# Reshaping a minibinder against a bacterial PAS fold-4 protein

The starting design is a helical minibinder of 94 residues, set against a bacterial PAS fold-4 domain-containing protein.

Target sequence, possibly one domain of the full protein: MVDEVTLRAVLDSLPEEIVLVGPDHVIRYMNRFAKEQYAKEGGEALVGRSIFDCHNERSCALIREAWARLVAGEDETLMSENEKRRLYLRAVRDPQGRLLGYYEWYERLTPRGQPPASPEGGPKAL

Starting binder sequence: MSESEKEAKKAREAVVKFIKKAAESYKKEEGETKSLKALFSNLIKLVESLEKASAIDTTFAEDLPYILKVYAKKYGLDFEELKKHFDRVKKELQ

All structures and effects on binding here are a prediction model's informed guesses, not measurements.

Binder helix 3 lies along a target helix. At its polar end, T59 hydrogen-bonds to target R64, E62 and D63 form salt bridges with that arginine, and D63 hydrogen-bonds to target H25. Further along, Y66, I67, V70 and Y71 cover the target from R64 to A72, whose backbone hydrogen-bonds with binder K74.

On binder helix 1, E5 pairs with target R28, R12 rests on the target loop at P23 and D24, and V16 touches target V71. Binder K9 sits near the like charge of target R98.

Each design is compared with the baseline, meaning the best design so far.

## Design 1: Y66->T

Grafting Y66->T onto the starting design is predicted to loosen its grip greatly. The helix 3 tyrosine lies against target R64 and E65, whereas with threonine the binder cannot be placed reliably. A short, branched side chain probably cannot cover that surface, and it suits a helix less well.

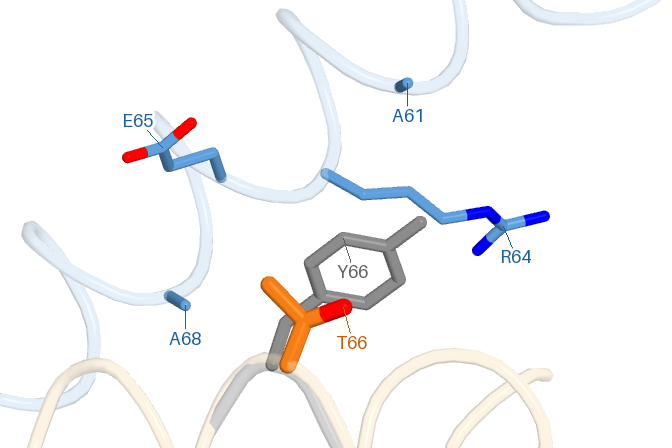
Y66->T near target A61, R64, E65 and A68, with the old side chain gray, the new one orange and target residues blue. Dashes in these pictures mark polar contacts in a single prediction; only those that persist from model to model count as bonds in the text.

## Design 2: V70->R

The V70->R variant is expected to bind far less strongly. The valine on helix 3 nestles against target A68 and R69, and no dependable arrangement emerges with arginine. Bringing a positive charge up to target R69 is a plausible cause.

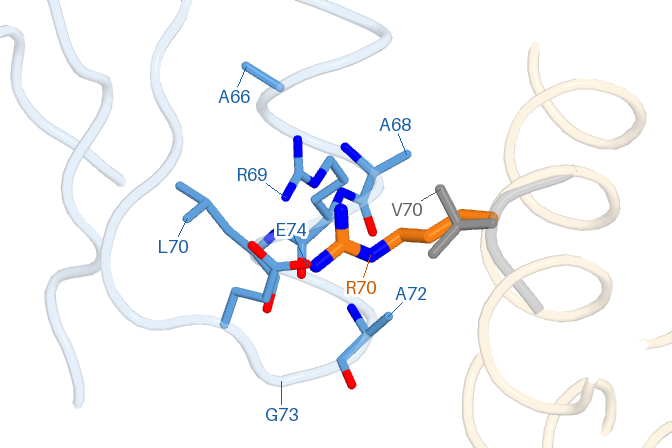
V70->R laid onto the earlier design's pose, near target A68, R69, A72 and E74.

## Design 3: V16->I

Once V16->I is in the sequence, predicted affinity is about the same. Either side chain reaches target V71 from helix 1, and binder E62 now also leans on target R64. The extra methyl group seems to add little, and valine stays.

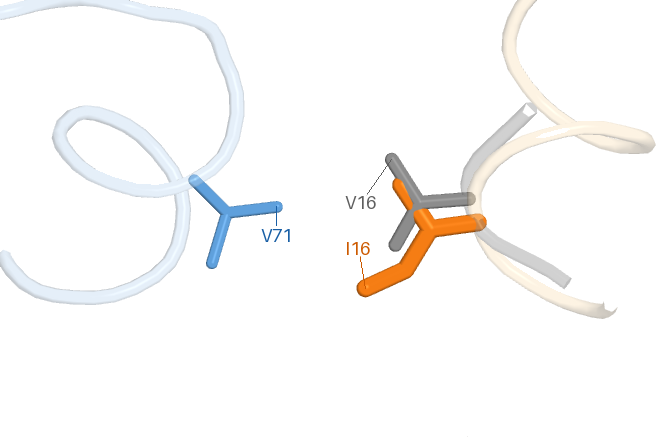
V16->I beside target V71.

## Design 4: Y66->W

Adding Y66->W to the baseline loosens its modelled grip. Tryptophan retains the contacts with target R64 and E65 and extends to A61. However, binder T59 trades its hydrogen bonds with target R64 for contact with H25, and binder E5 loses its salt bridge to target R28. The larger ring apparently disturbs more than it adds.

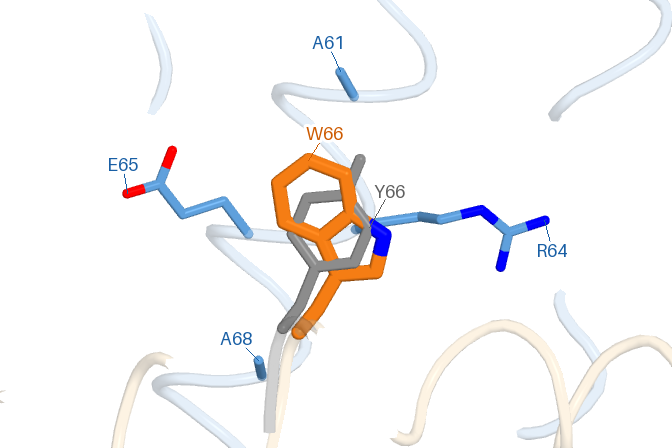
Y66->W among target A61, R64, E65 and A68.

## Design 5: V70->Q

The V70->Q variant is predicted to bind about as strongly as the baseline. Glutamine covers target A68 and R69 as valine does, and a salt bridge appears between binder E13 and target R98. A neutral polar side chain seems tolerated here, but the mutation is not kept.

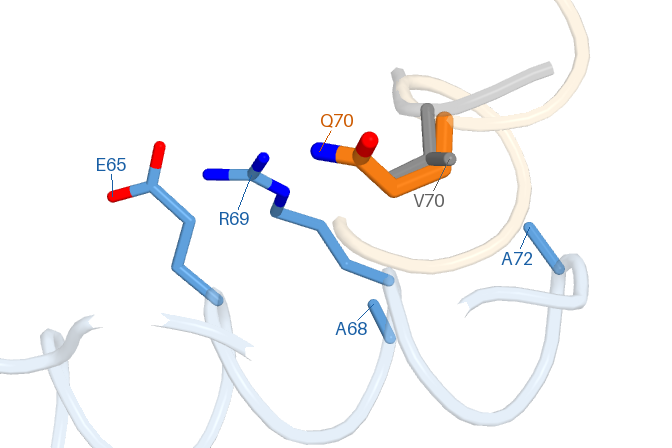
V70->Q with target E65, A68, R69 and A72.

## Design 6: K10->N

With K10->N in the sequence, computed affinity is higher. The helix 1 lysine has no lasting target contact, while asparagine hydrogen-bonds to target R98. Binder T59 also settles against target D24. Replacing a positive charge with a hydrogen-bond acceptor plausibly suits the nearby arginine. This design becomes the baseline.

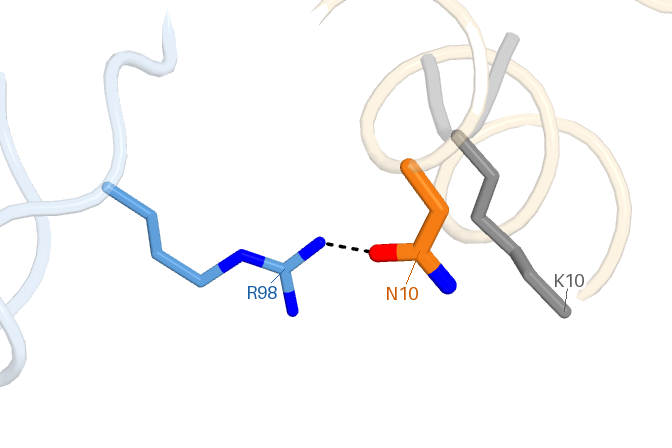
K10->N beside target R98.

## Design 7: D63->E

Introducing D63->E sharply loosens the predicted grip. The helix 3 aspartate touches and hydrogen-bonds to target H25 while pairing with R64. Glutamate hydrogen-bonds to target H25 and W67 but gives up the salt bridge. Binder R12 leaves target P23, and binder T59 loses its contact with target D24 and a hydrogen bond to R64. The charge is unchanged, so the extra length is the likely problem.

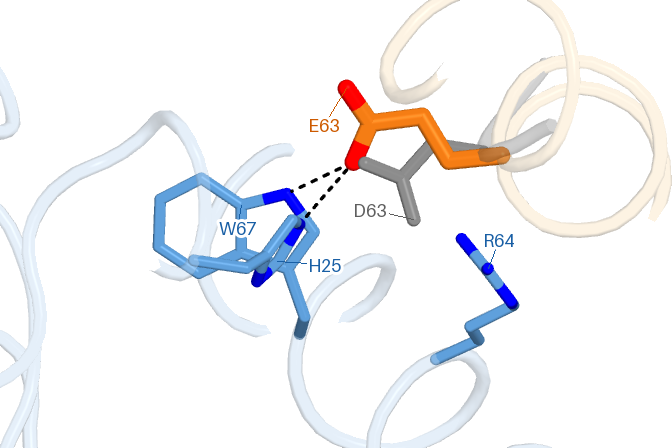
D63->E among target H25, R64 and W67.

## Design 8: R12->H, E62->A and D63->E

The variant combining R12->H, E62->A and D63->E is expected to bind much less strongly. In the baseline, R12 touches target P23 and both acids pair with target R64. The variant has no trustworthy placement. D63->E is already damaging alone, and the effects of the other mutations cannot be separated.

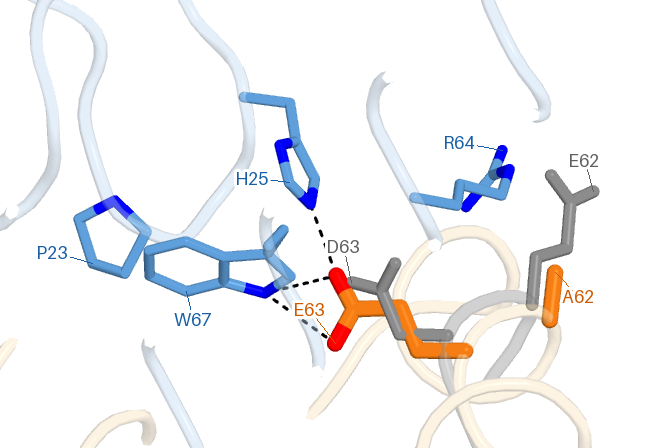
D63->E and E62->A with target P23, H25, R64 and W67.

## Design 9: R12->K

Once R12->K is in place, modelled affinity is lower. Arginine reaches from helix 1 to target P23, but lysine finds no stable partner. Both are positive, which suggests that packing matters more than charge here.

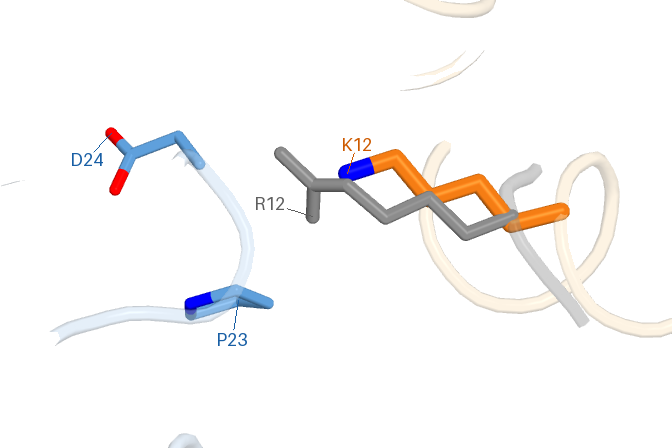
R12->K near target P23 and D24.

## Design 10: D63->L

Grafting D63->L onto the baseline is predicted to weaken its hold severely, and the binder's position becomes uncertain. Leucine branches like aspartate but can supply neither the hydrogen bond to target H25 nor the salt bridge to R64. This site appears to need polar chemistry as well as the proper reach.

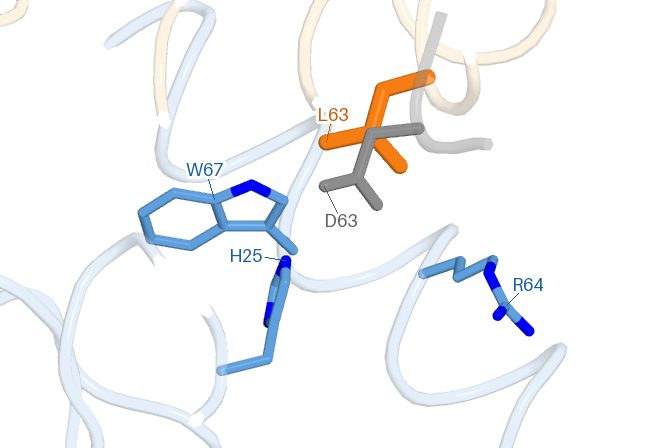
D63->L among target H25, R64 and W67.

## Design 11: R12->L

The R12->L variant is computed to bind about as strongly. Leucine exchanges arginine's contact with target P23 for target W67 and V71. Binder S4, E5 and A8 gain contacts with target D24, R28 and P23 respectively, while binder V16 and T59 part from target V71 and D24. Gains and losses seem to cancel, and R12 stays.

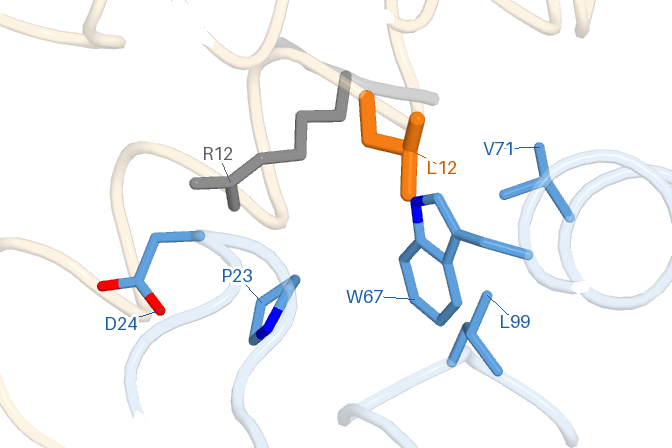
R12->L with target P23, D24, W67, V71 and L99.

## Design 12: K74->I

Once K74->I is in the sequence, expected affinity is higher. In the current baseline this helix 3 lysine only grazes target A72, and isoleucine does the same, so the contacts do not explain the gain. The mutation joins K10->N in the baseline.

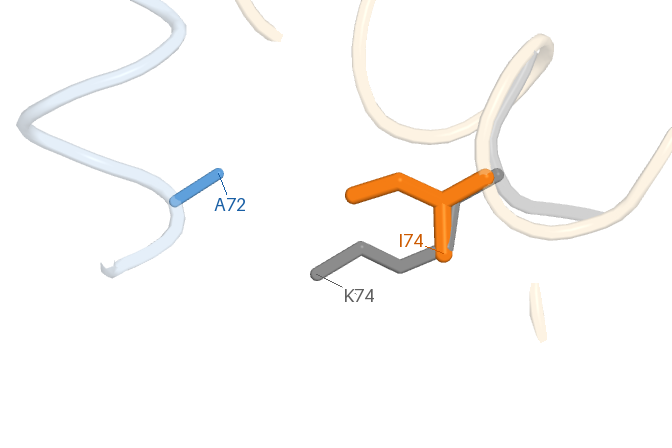
K74->I beside target A72.

## Design 13: V70->Y

Adding V70->Y greatly loosens the modelled grip. Valine contacts target A68 and R69, whereas tyrosine lies over R69 and A72 and hydrogen-bonds to E74. Despite new contacts from binder K9, T59 and D63, the hydrogen bonds from T59 to target R64 vanish, as does the salt bridge from binder E13 to target R98. In this arrangement, fitting the ring seems to cost polar contacts elsewhere.

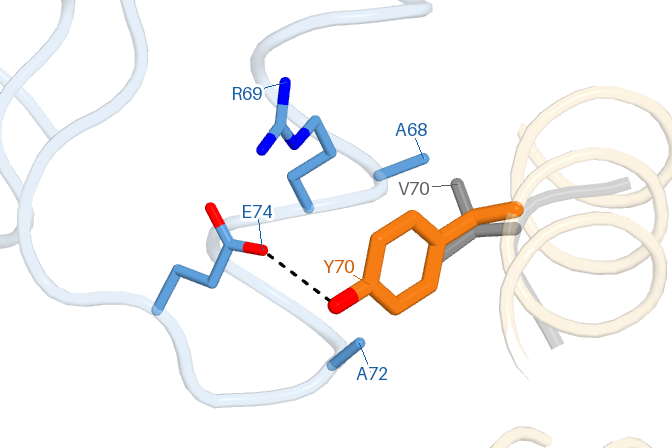
V70->Y with target A68, R69, A72 and E74.

## Design 14: E5->D, R12->M and V70->F

The variant carrying E5->D, R12->M and V70->F is predicted to bind far less strongly. On helix 1, position 5 loses its faint contact with target R28, and methionine merely brushes target P23, where arginine rests. Phenylalanine meets target R69 and A72 in place of A68 and R69.

Binder D57 gains contact with target D24, but N10 and E13 release target R98, and T59 loses its backbone hydrogen bond with target R64. No single mutation can be assigned the loss.

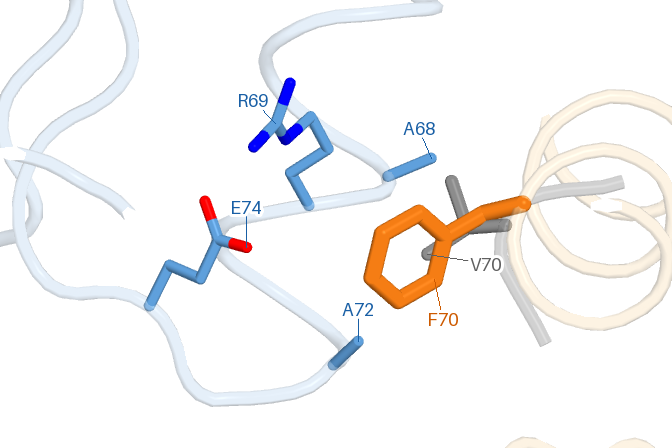
V70->F with target A68, R69, A72 and E74.

## Design 15: T59->V

With T59->V in place, computed affinity is much lower. The helix 3 threonine touches target D24 and hydrogen-bonds to R64, while valine only rests against target H25. The side chains are similar in shape, so the missing hydroxyl is the likely cause.

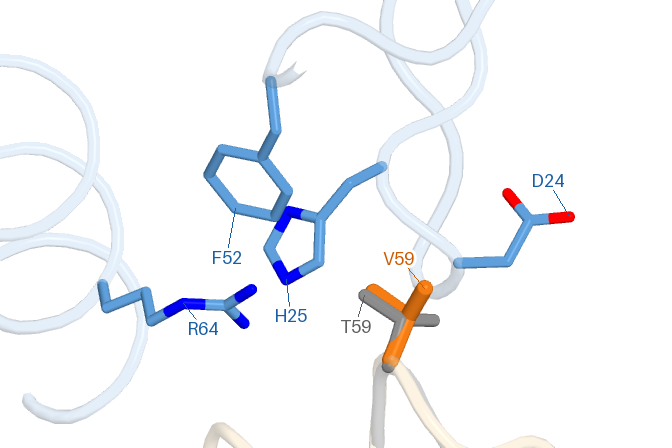
T59->V among target D24, H25, F52 and R64.

## Design 16: L46->F, K52->D and V70->Y

Grafting L46->F, K52->D and V70->Y onto the baseline greatly improves its predicted grip, and the binder shifts on the target. Neither L46 on helix 2 nor K52 in the following loop has a steady partner beforehand. Now F46 lies against target W67 and V71, and D52 forms a salt bridge with target R28. Y70 keeps valine's contacts with target A68 and R69, adds A72 and hydrogen-bonds to E74.

Binder S49 and E51 take over at target R98 from K9 and N10, ending the close approach of positive charges, and binder L50 meets target P23. Since V70->Y alone fares poorly, the shifted pose may be what accommodates its ring. The credit belongs to the combination, and all three mutations enter the baseline.

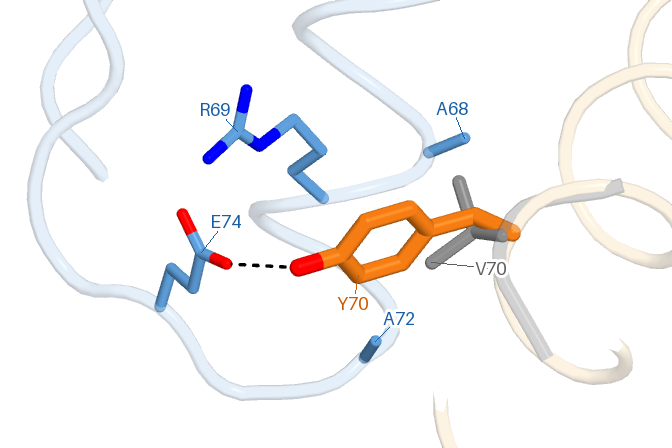
V70->Y near target A68, R69, A72 and E74.

## Design 17: F46->M, D52->L and D63->Q

The variant with F46->M, D52->L and D63->Q is expected to bind far less strongly, and no convincing complex emerges. It removes the ring lying against target W67 and V71, along with the charges that pair with target R28 and R64. Any of these losses could contribute.

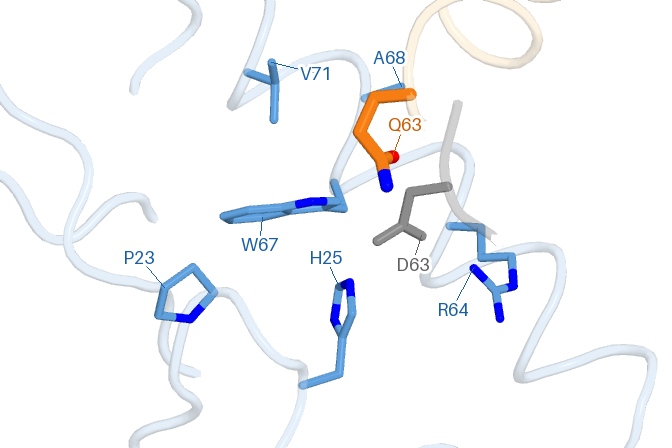
D63->Q with target P23, H25, R64, W67, A68 and V71.

## Design 18: E51->D

Once E51->D is in the sequence, predicted affinity is essentially unchanged. This loop glutamate both lies against target R98 and forms a salt bridge with it, while aspartate keeps only the bridge. Charge seems to matter more than length here, and E51 stays.

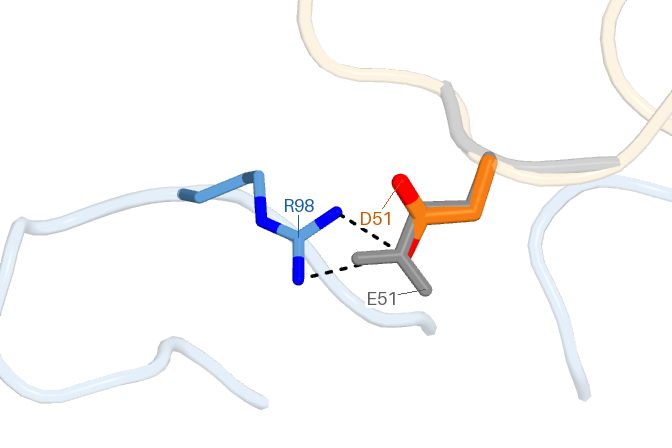
E51->D beside target R98.

## What this target wants from a binder

Design 16 is the best overall, carrying K10->N, L46->F, K52->D, V70->Y and K74->I. It is predicted to bind far better than the starting design, and its interface is modelled with confidence.

Final binder sequence: MSESEKEAKNAREAVVKFIKKAAESYKKEEGETKSLKALFSNLIKFVESLEDASAIDTTFAEDLPYILKYYAKIYGLDFEELKKHFDRVKKELQ

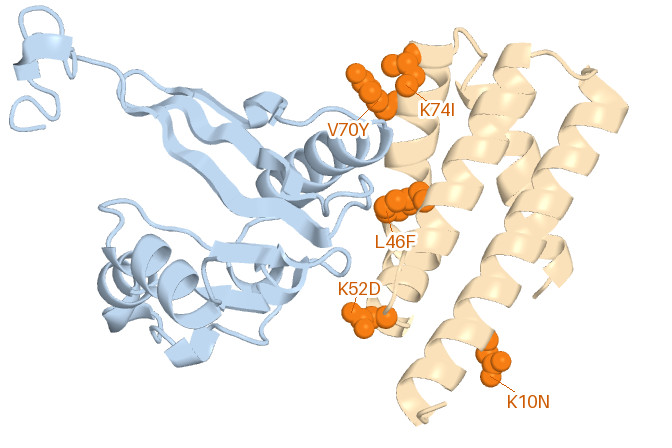
The final complex, with the target pale blue, the binder pale orange and side chains that differ from the start as orange spheres.

The predictions favor a binder helix laid along the target helix, with acids at positions 62 and 63 facing target R64. Position 63 does best as aspartate, which also hydrogen-bonds to target H25. Binder Y66, I67, Y70 and Y71 supply aromatic and nonpolar cover from target R64 to A72.

They also favor engaging helix 2 and the following loop, with aromatic F46 against target W67 and V71, acidic D52 at target R28, and either acid at position 51 facing target R98. Binder L50, S54, A55 and T58 line the target loop at P23 and D24. Helix 1 and T59 matter in the earlier pose but are not among the final contacts.

The predictions disfavor lengthening D63 or making it nonpolar, replacing Y66 with threonine or tryptophan, and placing arginine at position 70. In the earlier pose, they also penalize removing the hydroxyl of T59 or putting lysine at position 12. Tyrosine at 70 is favored only alongside F46 and D52, so a bulky side chain there is best judged together with the rest of the interface.